Editing a minibinder against a YigZ family protein

Target, a YigZ family protein from Eubacteriales: MQDFRAYTTIKEPCEVLQVIKKSKFYGRLFPVQTPEEAQTIVDDCKKKYWDASHNCSAYVIGKMGELSRCSDDGEPQGTAGVPMLEALKKSGLVNVLAVVTRYFGGTLLGAGGLVRAYTSSVSEAVKAAHKIAYQPVEVYQIVLPFRLWGKAEAQLLGNGYRICEVAYTDMVSVQLQIPPKAGPRLEKLLAEISAGSVRPEFLQQEYAILDI

Starting binder, 73 residues: QKEIAIEKMIKIYEKIIEDKENAEELIKELREIAEKNGIGFGEDFKKYLTKEDVKEFWKVIRELERRIIRENQ

A model of the two together, with the target as the first chain:
């Protein structure tokens, strides 16, 4: 069962450092597909940064963010993981793990200070992240005579449709990506160009990937 | 030299673990010695501690932060 909901995620890991009341907060984001993958990365961070005072985490996984979890990793309850998860949810990103590694710097922050520091560490990492959008598109096949191709190509591009593949045999065979629910509009356009002789064939729904 | 400062810091560290009720004052003293001598508190000082000592120190810090939060509510 394919659910082609649009969603936004990150392309690659990123890291930002903040110094707040002498403490160093390394905010890191990781693209993840499953809770198991996220937990592996959290465990690796705890091993690598074993000398940090805390390695707190939060993740949002699934196109609707339906799988989420957070951890305070020894910070006072509710002062790290929850603020981090809230910051991730506010970002609109999914399939993302945040890990904030704190090196205590000799100054205690209190509950409000901790909440602000962990929120800020995630939000600054979100600002720095290379974001990508997964937008649903529909793929159509059309087959038309060479004499129609020039006009058809111009009109397809003029409507913002993406021409993915073109094959030249005795006919021109074209694969297009168009927005969801644009099939009737495409059908009308082709009928006008071809006096009703060219009809598009729906092939599949898929994601177009866009940098943002 | 930094060796004398580190010995002082280790002694304060041991006091913090032993006397958690005075840990806040002792942590301030520890930080001040580190800053005066150019010793990175979170990064350099730990190089002179065992892994177990570092973990025990974080337990003290966690308890101190919980206490401060309770008392300010």
């Amino acid at each position: 069962m394919q659910d082609f909901r649009a969603y936004t995620t990150i392309k690659e890991p990123c890291e930002v450092l903040q110094v707040i009341k002498k403490s160093k907060f390394y905010g890191r984001l990781f693209p993840v597909q499953t809770p198991e993958e996220a937990q592996t990365i959290v465990d690796d961070c705890k091993k690598k940064y074993w000398d940090a005072s805390h390695n707190c985490s939060a993740y949002v996984i699934g196109k609707m963010g339906e799988l989420s979890r957070c951890s305070d990793d020894g910070e006072p309850q509710g002062t790290a993981g929850v603020p981090m998860l809230e910051a991730l949810k506010k970002s609109g990103l999914v399939n993302v793990l945040a890990v904030v590694t704190r090196y205590f710097g000799g100054t205690l922050l209190g509950a409000g200070g901790l909440v602000r520091a962990y929120t800020s560490s995630v939000s600054e990492a979100v600002k720095a992240a290379h974001k990508i959008a997964y937008q649903p598109v529909e793929v159509y096949q059309i087959v038309l005579p060479f004499r129609l191709w020039g006009k058809a190509e111009a009109q397809l591009l003029g409507n913002g449709y993406r021409i993915c593949e073109v094959a030249y045999t005795d006919m021109v065979s074209v694969q297009l990506q168009i927005p969801p629910k644009a099939g009737p509009r495409l059908e009308k356009l082709l009928a006008e160009i071809s006096a009703g002789s060219v009809r598009p064939e729906f092939l599949q729904q898929e994601y177009a990937i866009l940098d943002i | 030299q930094k060796e004398i400062a580190i010995e002082k810091m280790i002694k304060i560290y041991e006091k913090i673990i032993e006397d958690k009720e005075n840990a806040e004052e002792l942590i301030k003293e520890l930080r001040e010695i580190a800053e005066k001598n150019g010793i990175g508190f979170g990064e350099d000082f730990k190089k002179y501690l065992t892994k177990e000592d570092v973990k025990e120190f974080w337990k003290v810090i966690r308890e101190l932060e919980r206490r401060i939060i309770r008392e300010n509510q």

The site consisted mostly of target loops. Target Phe104, Gly105 and Gly106 formed a patch covered by binder Ile27, Arg31, Phe41, Trp58 and Ile61. The binder's third helix also lay against target Trp50 to His54, Gly74 to Pro76, and Leu108, while target Lys22, Lys24, Asp51 and Arg102 supplied salt bridges.

All structures and effects on binding were computed, and none was tested experimentally. Each variant was compared with the parent sequence, meaning the best design up to that point.

1. L30G was predicted to bind much more tightly than the starting binder and became the parent sequence. Position 30, in the binder's second helix, made no consistent target contact as either leucine or glycine, so direct contacts did not explain the gain. Removing the side chain may have let the binder settle differently around the interface.

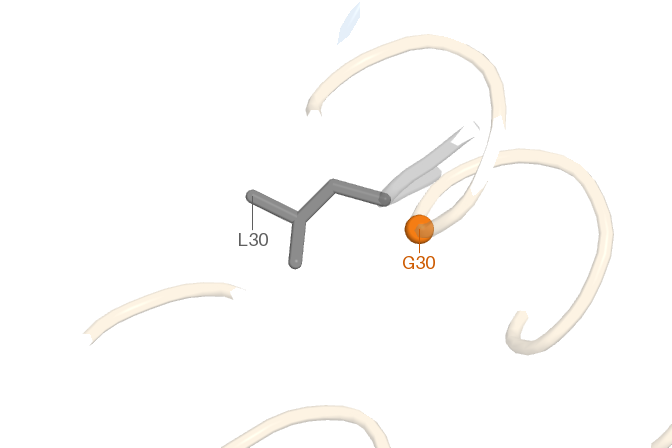
L30G, with the old side chain in gray and the new residue in orange; target residues, blue in the close-ups, were too distant to draw here. Throughout, dashed lines are the polar contacts of just the one model drawn; the description keeps to bonds found in a majority of the models.

2. F41P was predicted to bind far more weakly. Phe41, in the loop between the binder's second and third helices, had rested against target Phe104, Gly105 and Gly106, and the proline variant could not be placed reliably on the target. Glycines leave their backbone open to a flat ring, and proline probably failed to cover that surface while also constraining the loop.

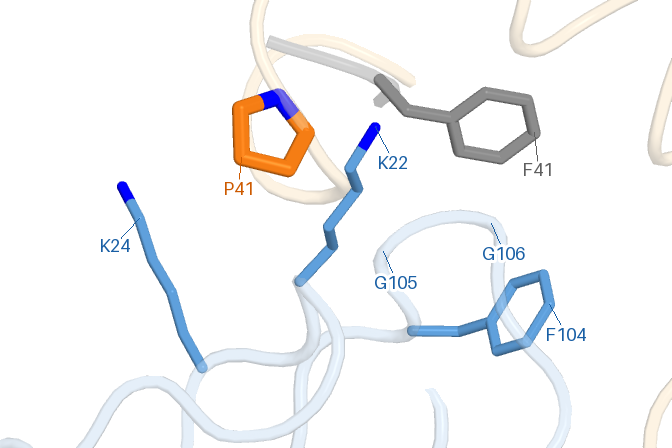
F41P beside target Lys22, Lys24 and Phe104 to Gly106.

3. With R31L+E35P, predicted binding was weaker. In the second helix, Leu31 still touched target Gly106 but lacked the hydrogen bond that Arg31 made to its backbone. Pro35 only grazed target Lys22, where Glu35 had formed a salt bridge, and binder Arg62 lost contact with target Gly74. The missing polar interactions or proline's disruption of the helix could have been responsible.

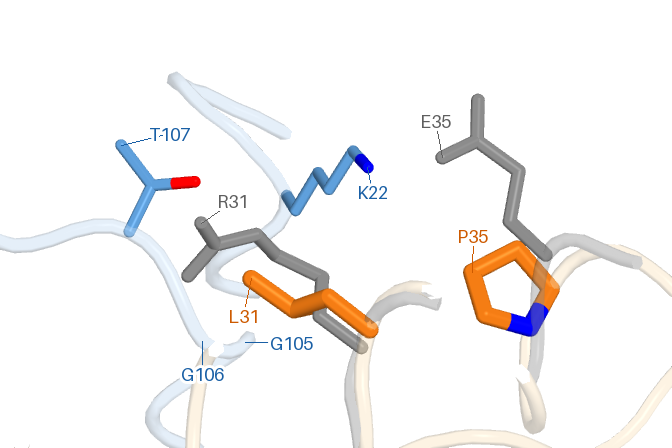
R31L+E35P with target Lys22 and Gly105 to Thr107.

4. F41Y+L49G gave a large drop in predicted binding. No dependable bound arrangement emerged. Tyrosine added a hydroxyl to the ring that had covered target Phe104 to Gly106, where it may have fitted poorly. Binder Leu49 had no regular target contact, but a glycine there could have loosened the loop, so neither edit could be blamed alone.

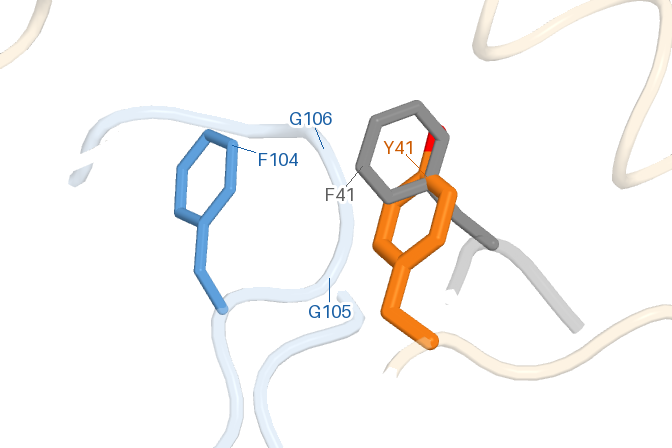
F41Y, superimposed on the parent's pose, near target Phe104 to Gly106.

5. The variant I4E+F45A+K46I+R66K was expected to bind far more weakly. Its position on the target was uncertain. In the parent sequence, loop residue Lys46 lay against target Trp50 and paired with Asp51, a salt bridge that isoleucine cannot make, while Arg66 in the third helix hydrogen-bonded to the backbone of target Gly74. Binder Phe45 only brushed Asp51 and Ile4 lay outside the interface, so those edits may have acted through the fold.

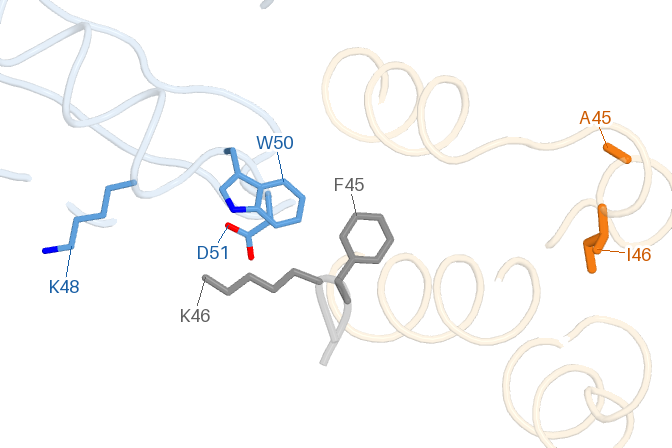
K46I and F45A, overlaid on the parent's pose, with target Lys48, Trp50 and Asp51.

6. F41H weakened predicted binding sharply. The model no longer settled on a credible complex. Histidine kept a flat ring at this loop position, but a smaller and more polar one, which suggested that target Phe104 and the adjoining glycines favored a fully hydrophobic partner.

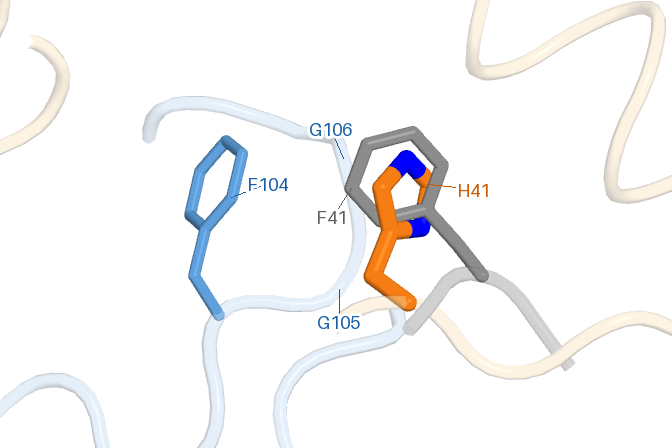
F41H next to target Phe104, Gly105 and Gly106.

7. For K51Y+E65R, the prediction was much weaker binding. Both edits lay in the third helix, and the variant had no trustworthy placement. Binder Lys51 had leaned on target Trp50, while Glu65 had touched target Leu108 and formed a salt bridge with Arg102. Reversing that charge plausibly brought repulsion from Arg102 that outweighed any attraction to nearby target Glu75, although the edit was not tested alone.

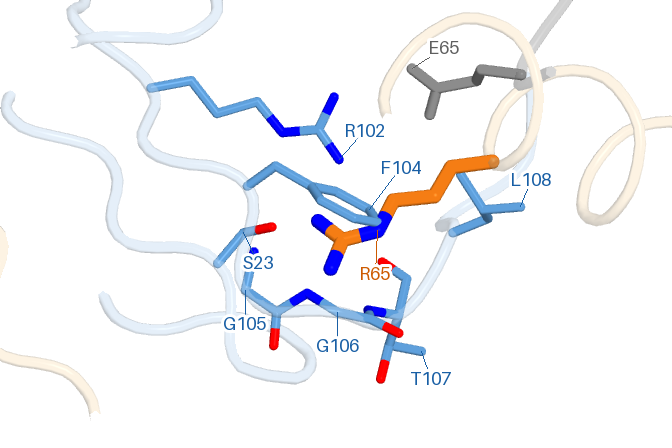
E65R, laid onto the parent's pose, among target residues including Arg102, Phe104 and Leu108.

8. I27T+R31H+E65K+R66H was predicted to bind far more weakly. With no reliable complex, only the old contacts offered clues. Threonine reduced the hydrophobic surface that binder Ile27 had presented to target Phe104 and Gly106. The histidines were probably too short to replace the arginines' hydrogen bonds to the backbone at target Gly106 and Gly74, and Lys65 could not form a salt bridge with target Arg102.

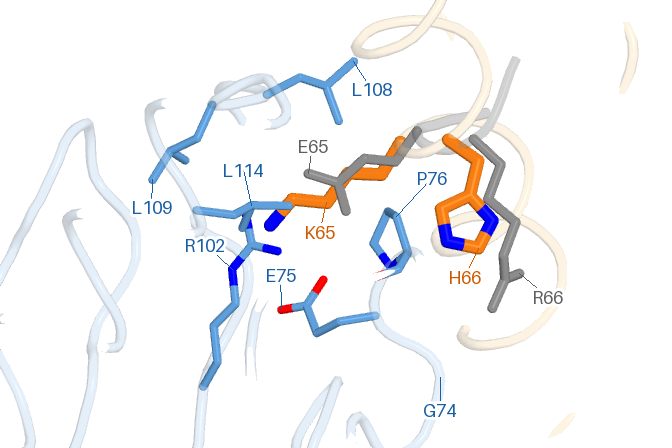
E65K and R66H, superimposed on the parent's pose, near target Gly74 to Pro76, Arg102 and Leu108.

9. Predicted binding fell steeply with R62Y+R66Y. Both tyrosines reached the target from the third helix, Tyr62 touching its His54, Gly74 and Glu75, and Tyr66 its Pro76. However, the arginines' hydrogen bonds to the backbone of target Ser53 and Gly74 were gone. These loops appeared to favor long, flexible hydrogen-bond donors over aromatic bulk.

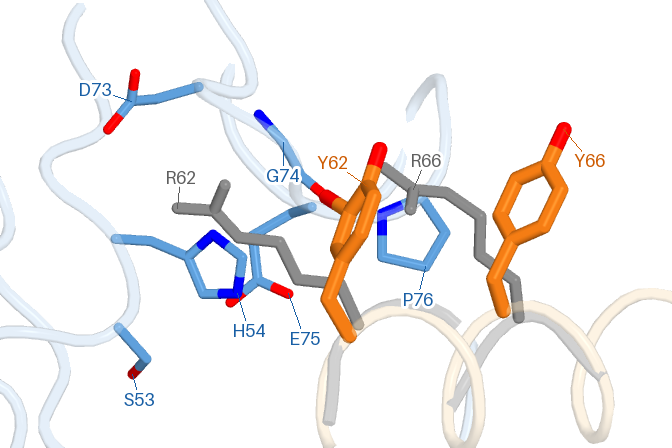
R62Y+R66Y with target Ser53, His54 and Asp73 to Pro76.

10. I39L+F45L was predicted to bind more tightly, and both edits joined L30G in the parent sequence. Neither leucine made a lasting target contact, and the light touch of Phe45 on target Asp51 disappeared. The contacts therefore offered no explanation, though the pair may have improved the packing of the binder loop that carried Phe41.

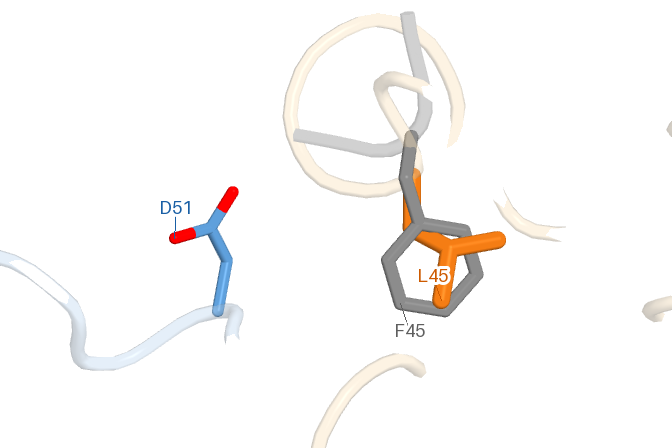
F45L near target Asp51.

11. G42F+R66K bound much more weakly in the prediction. The new Phe42 took over target Phe104, Gly105 and Gly106, while binder Phe41 lost all three, so one ring merely displaced another, probably by reshaping the loop. Lys66 kept the contact with target Pro76 but lost the hydrogen bond to the Gly74 backbone. Binder Arg31 also came close to the like-charged target Lys22.

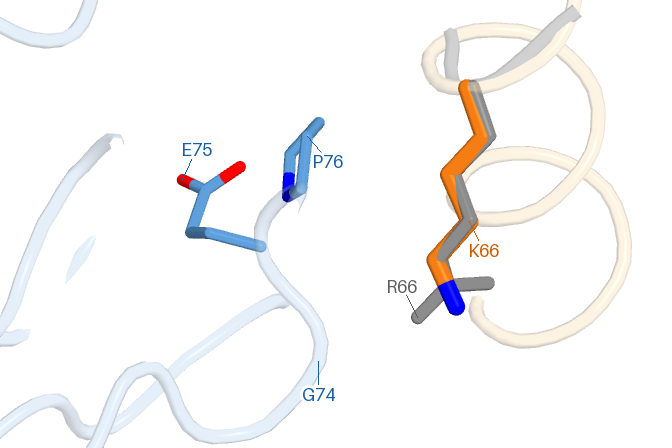
R66K beside target Gly74, Glu75 and Pro76.

12. A23V left predicted binding essentially unchanged and was not kept. Neither alanine nor valine engaged the target from this position in the second helix. Binder Glu43 gained a packing contact with target Lys24, without evident benefit.

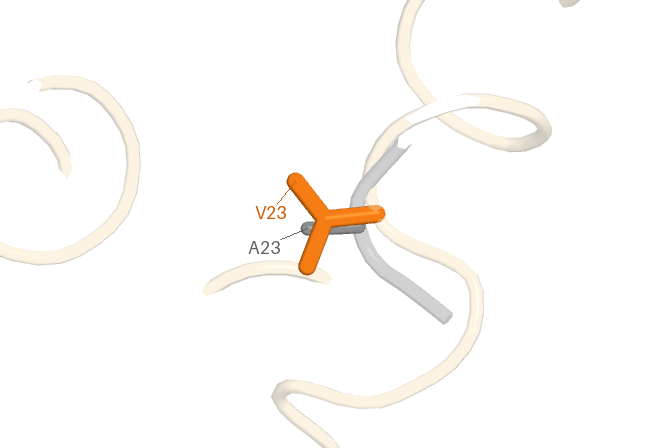
A23V, with no target residue near enough to be drawn.

13. Much weaker binding was predicted for V54K+E65F+I68A+I69M. These third-helix edits left the binder without a well-defined position on the target. Val54 had nestled against target Trp50 and Asp51, and Ile69 against target Pro76, Gly110 and Ala111, surfaces that may suit compact branched side chains better than long ones. Phe65 removed the charge that paired with target Arg102, whereas Ile68 had only skimmed target Leu108. The individual effects could not be separated.

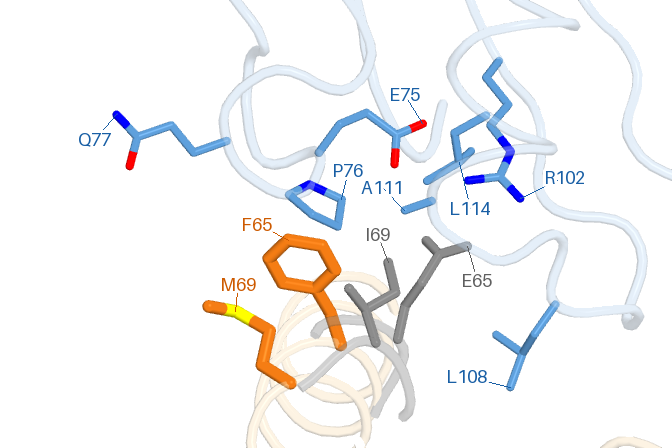
E65F and I69M, overlaid on the parent's pose, with target residues including Pro76, Arg102, Leu108 and Ala111.

14. F41H+W58M was computed to bind far more weakly. No convincing complex formed in the model. Trp58, in the third helix, had spanned target Ala52, Ser53 and Phe104 and donated a hydrogen bond to the Asp51 backbone, which methionine's side chain cannot do. Since F41H had already been damaging alone, the cost of losing tryptophan remained unknown.

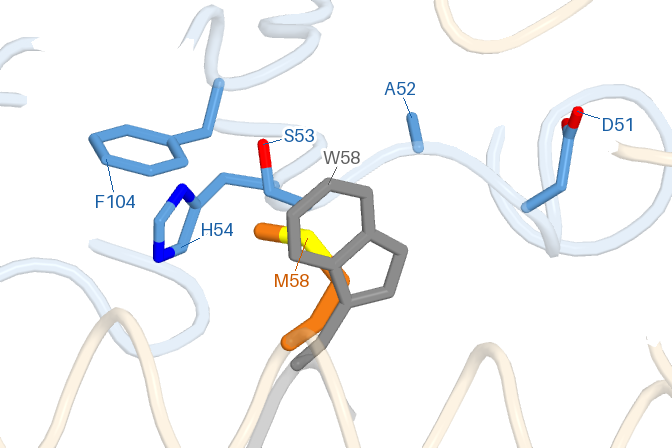
W58M, laid onto the parent's pose, near target Asp51 to His54 and Phe104.

15. With Q1M+Y13R+A23V+D44N, the binder was predicted to bind more tightly, and all four edits entered the parent sequence. Only Asn44, in the loop, reached the target, lightly touching Asp51. Nearby, binder Gly42 gained a backbone-to-backbone hydrogen bond with target Phe104, and Glu43 settled against target Lys24 and Tyr103. Removing a negative charge near Asp51 may have let the loop sit closer. A23V had been neutral alone, but contributions from the N-terminal Met1 or from Arg13 in the first helix could not be excluded.

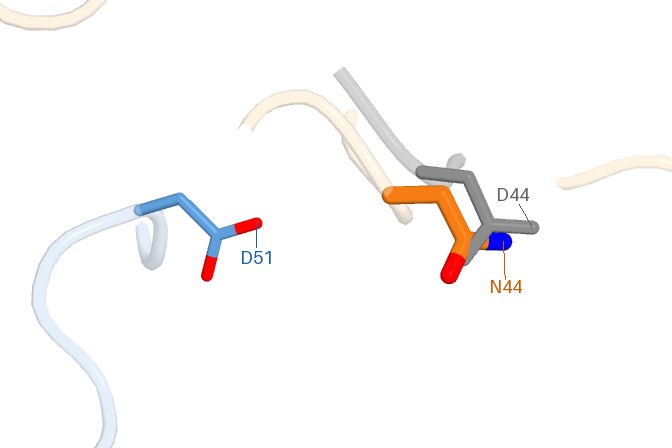
D44N beside target Asp51.

16. E43Q+N44R was predicted to bind much more weakly. Gln43 still touched target Tyr103, but the salt bridge to target Lys24 became a hydrogen bond. Arg44 made no stable contact with target Asp51 despite its opposite charge. The backbones of binder Leu45 and Lys46 also lost their hydrogen bonds to Asp51, and Lys46 lost another to the backbone of target Lys48, suggesting that the disturbance spread along the loop.

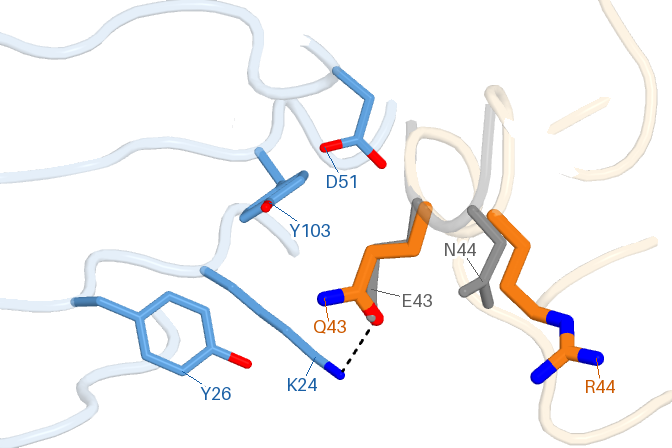
E43Q+N44R with target Lys24, Tyr26, Asp51 and Tyr103.

The best design was variant 15, which carried Q1M+Y13R+A23V+L30G+I39L+D44N+F45L. It was predicted to bind far more tightly than the starting binder, with a confidently modeled interface.

Final sequence: MKEIAIEKMIKIREKIIEDKENVEELIKEGREIAEKNGLGFGENLKKYLTKEDVKEFWKVIRELERRIIRENQ

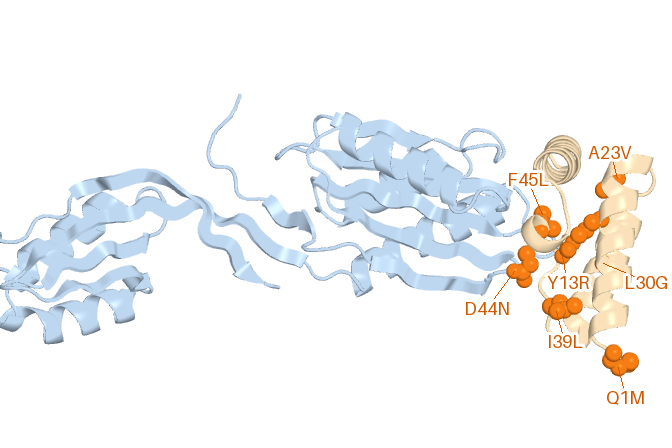
The whole final complex, with the target pale blue, the binder pale orange and side chains that differ from the start as orange spheres.

Against this target, the predictions favored a hydrophobic cover over its Phe104 to Gly106, above all phenylalanine at binder position 41, accompanied by Ile27, Trp58 and Ile61. In the binder loop they favored glycine at 42, lying against the target backbone, and neutral asparagine at 44. The best design also kept compact hydrophobic residues at 54 and 69, and arginines at 31, 62 and 66 that bonded to the target backbone. Binder Glu35, Glu43, Lys46 and Glu65 paired with target Lys22, Lys24, Asp51 and Arg102, respectively. Of these positions, only 41 was tested alone.

The predictions disfavored proline or a polar ring at 41 and, within combined edits, bulk at 42, aromatic replacements for the arginines and broken salt bridges. The predicted gains came from positions with little or no target contact, most clearly glycine at 30, while the side chains carrying the interface were preserved.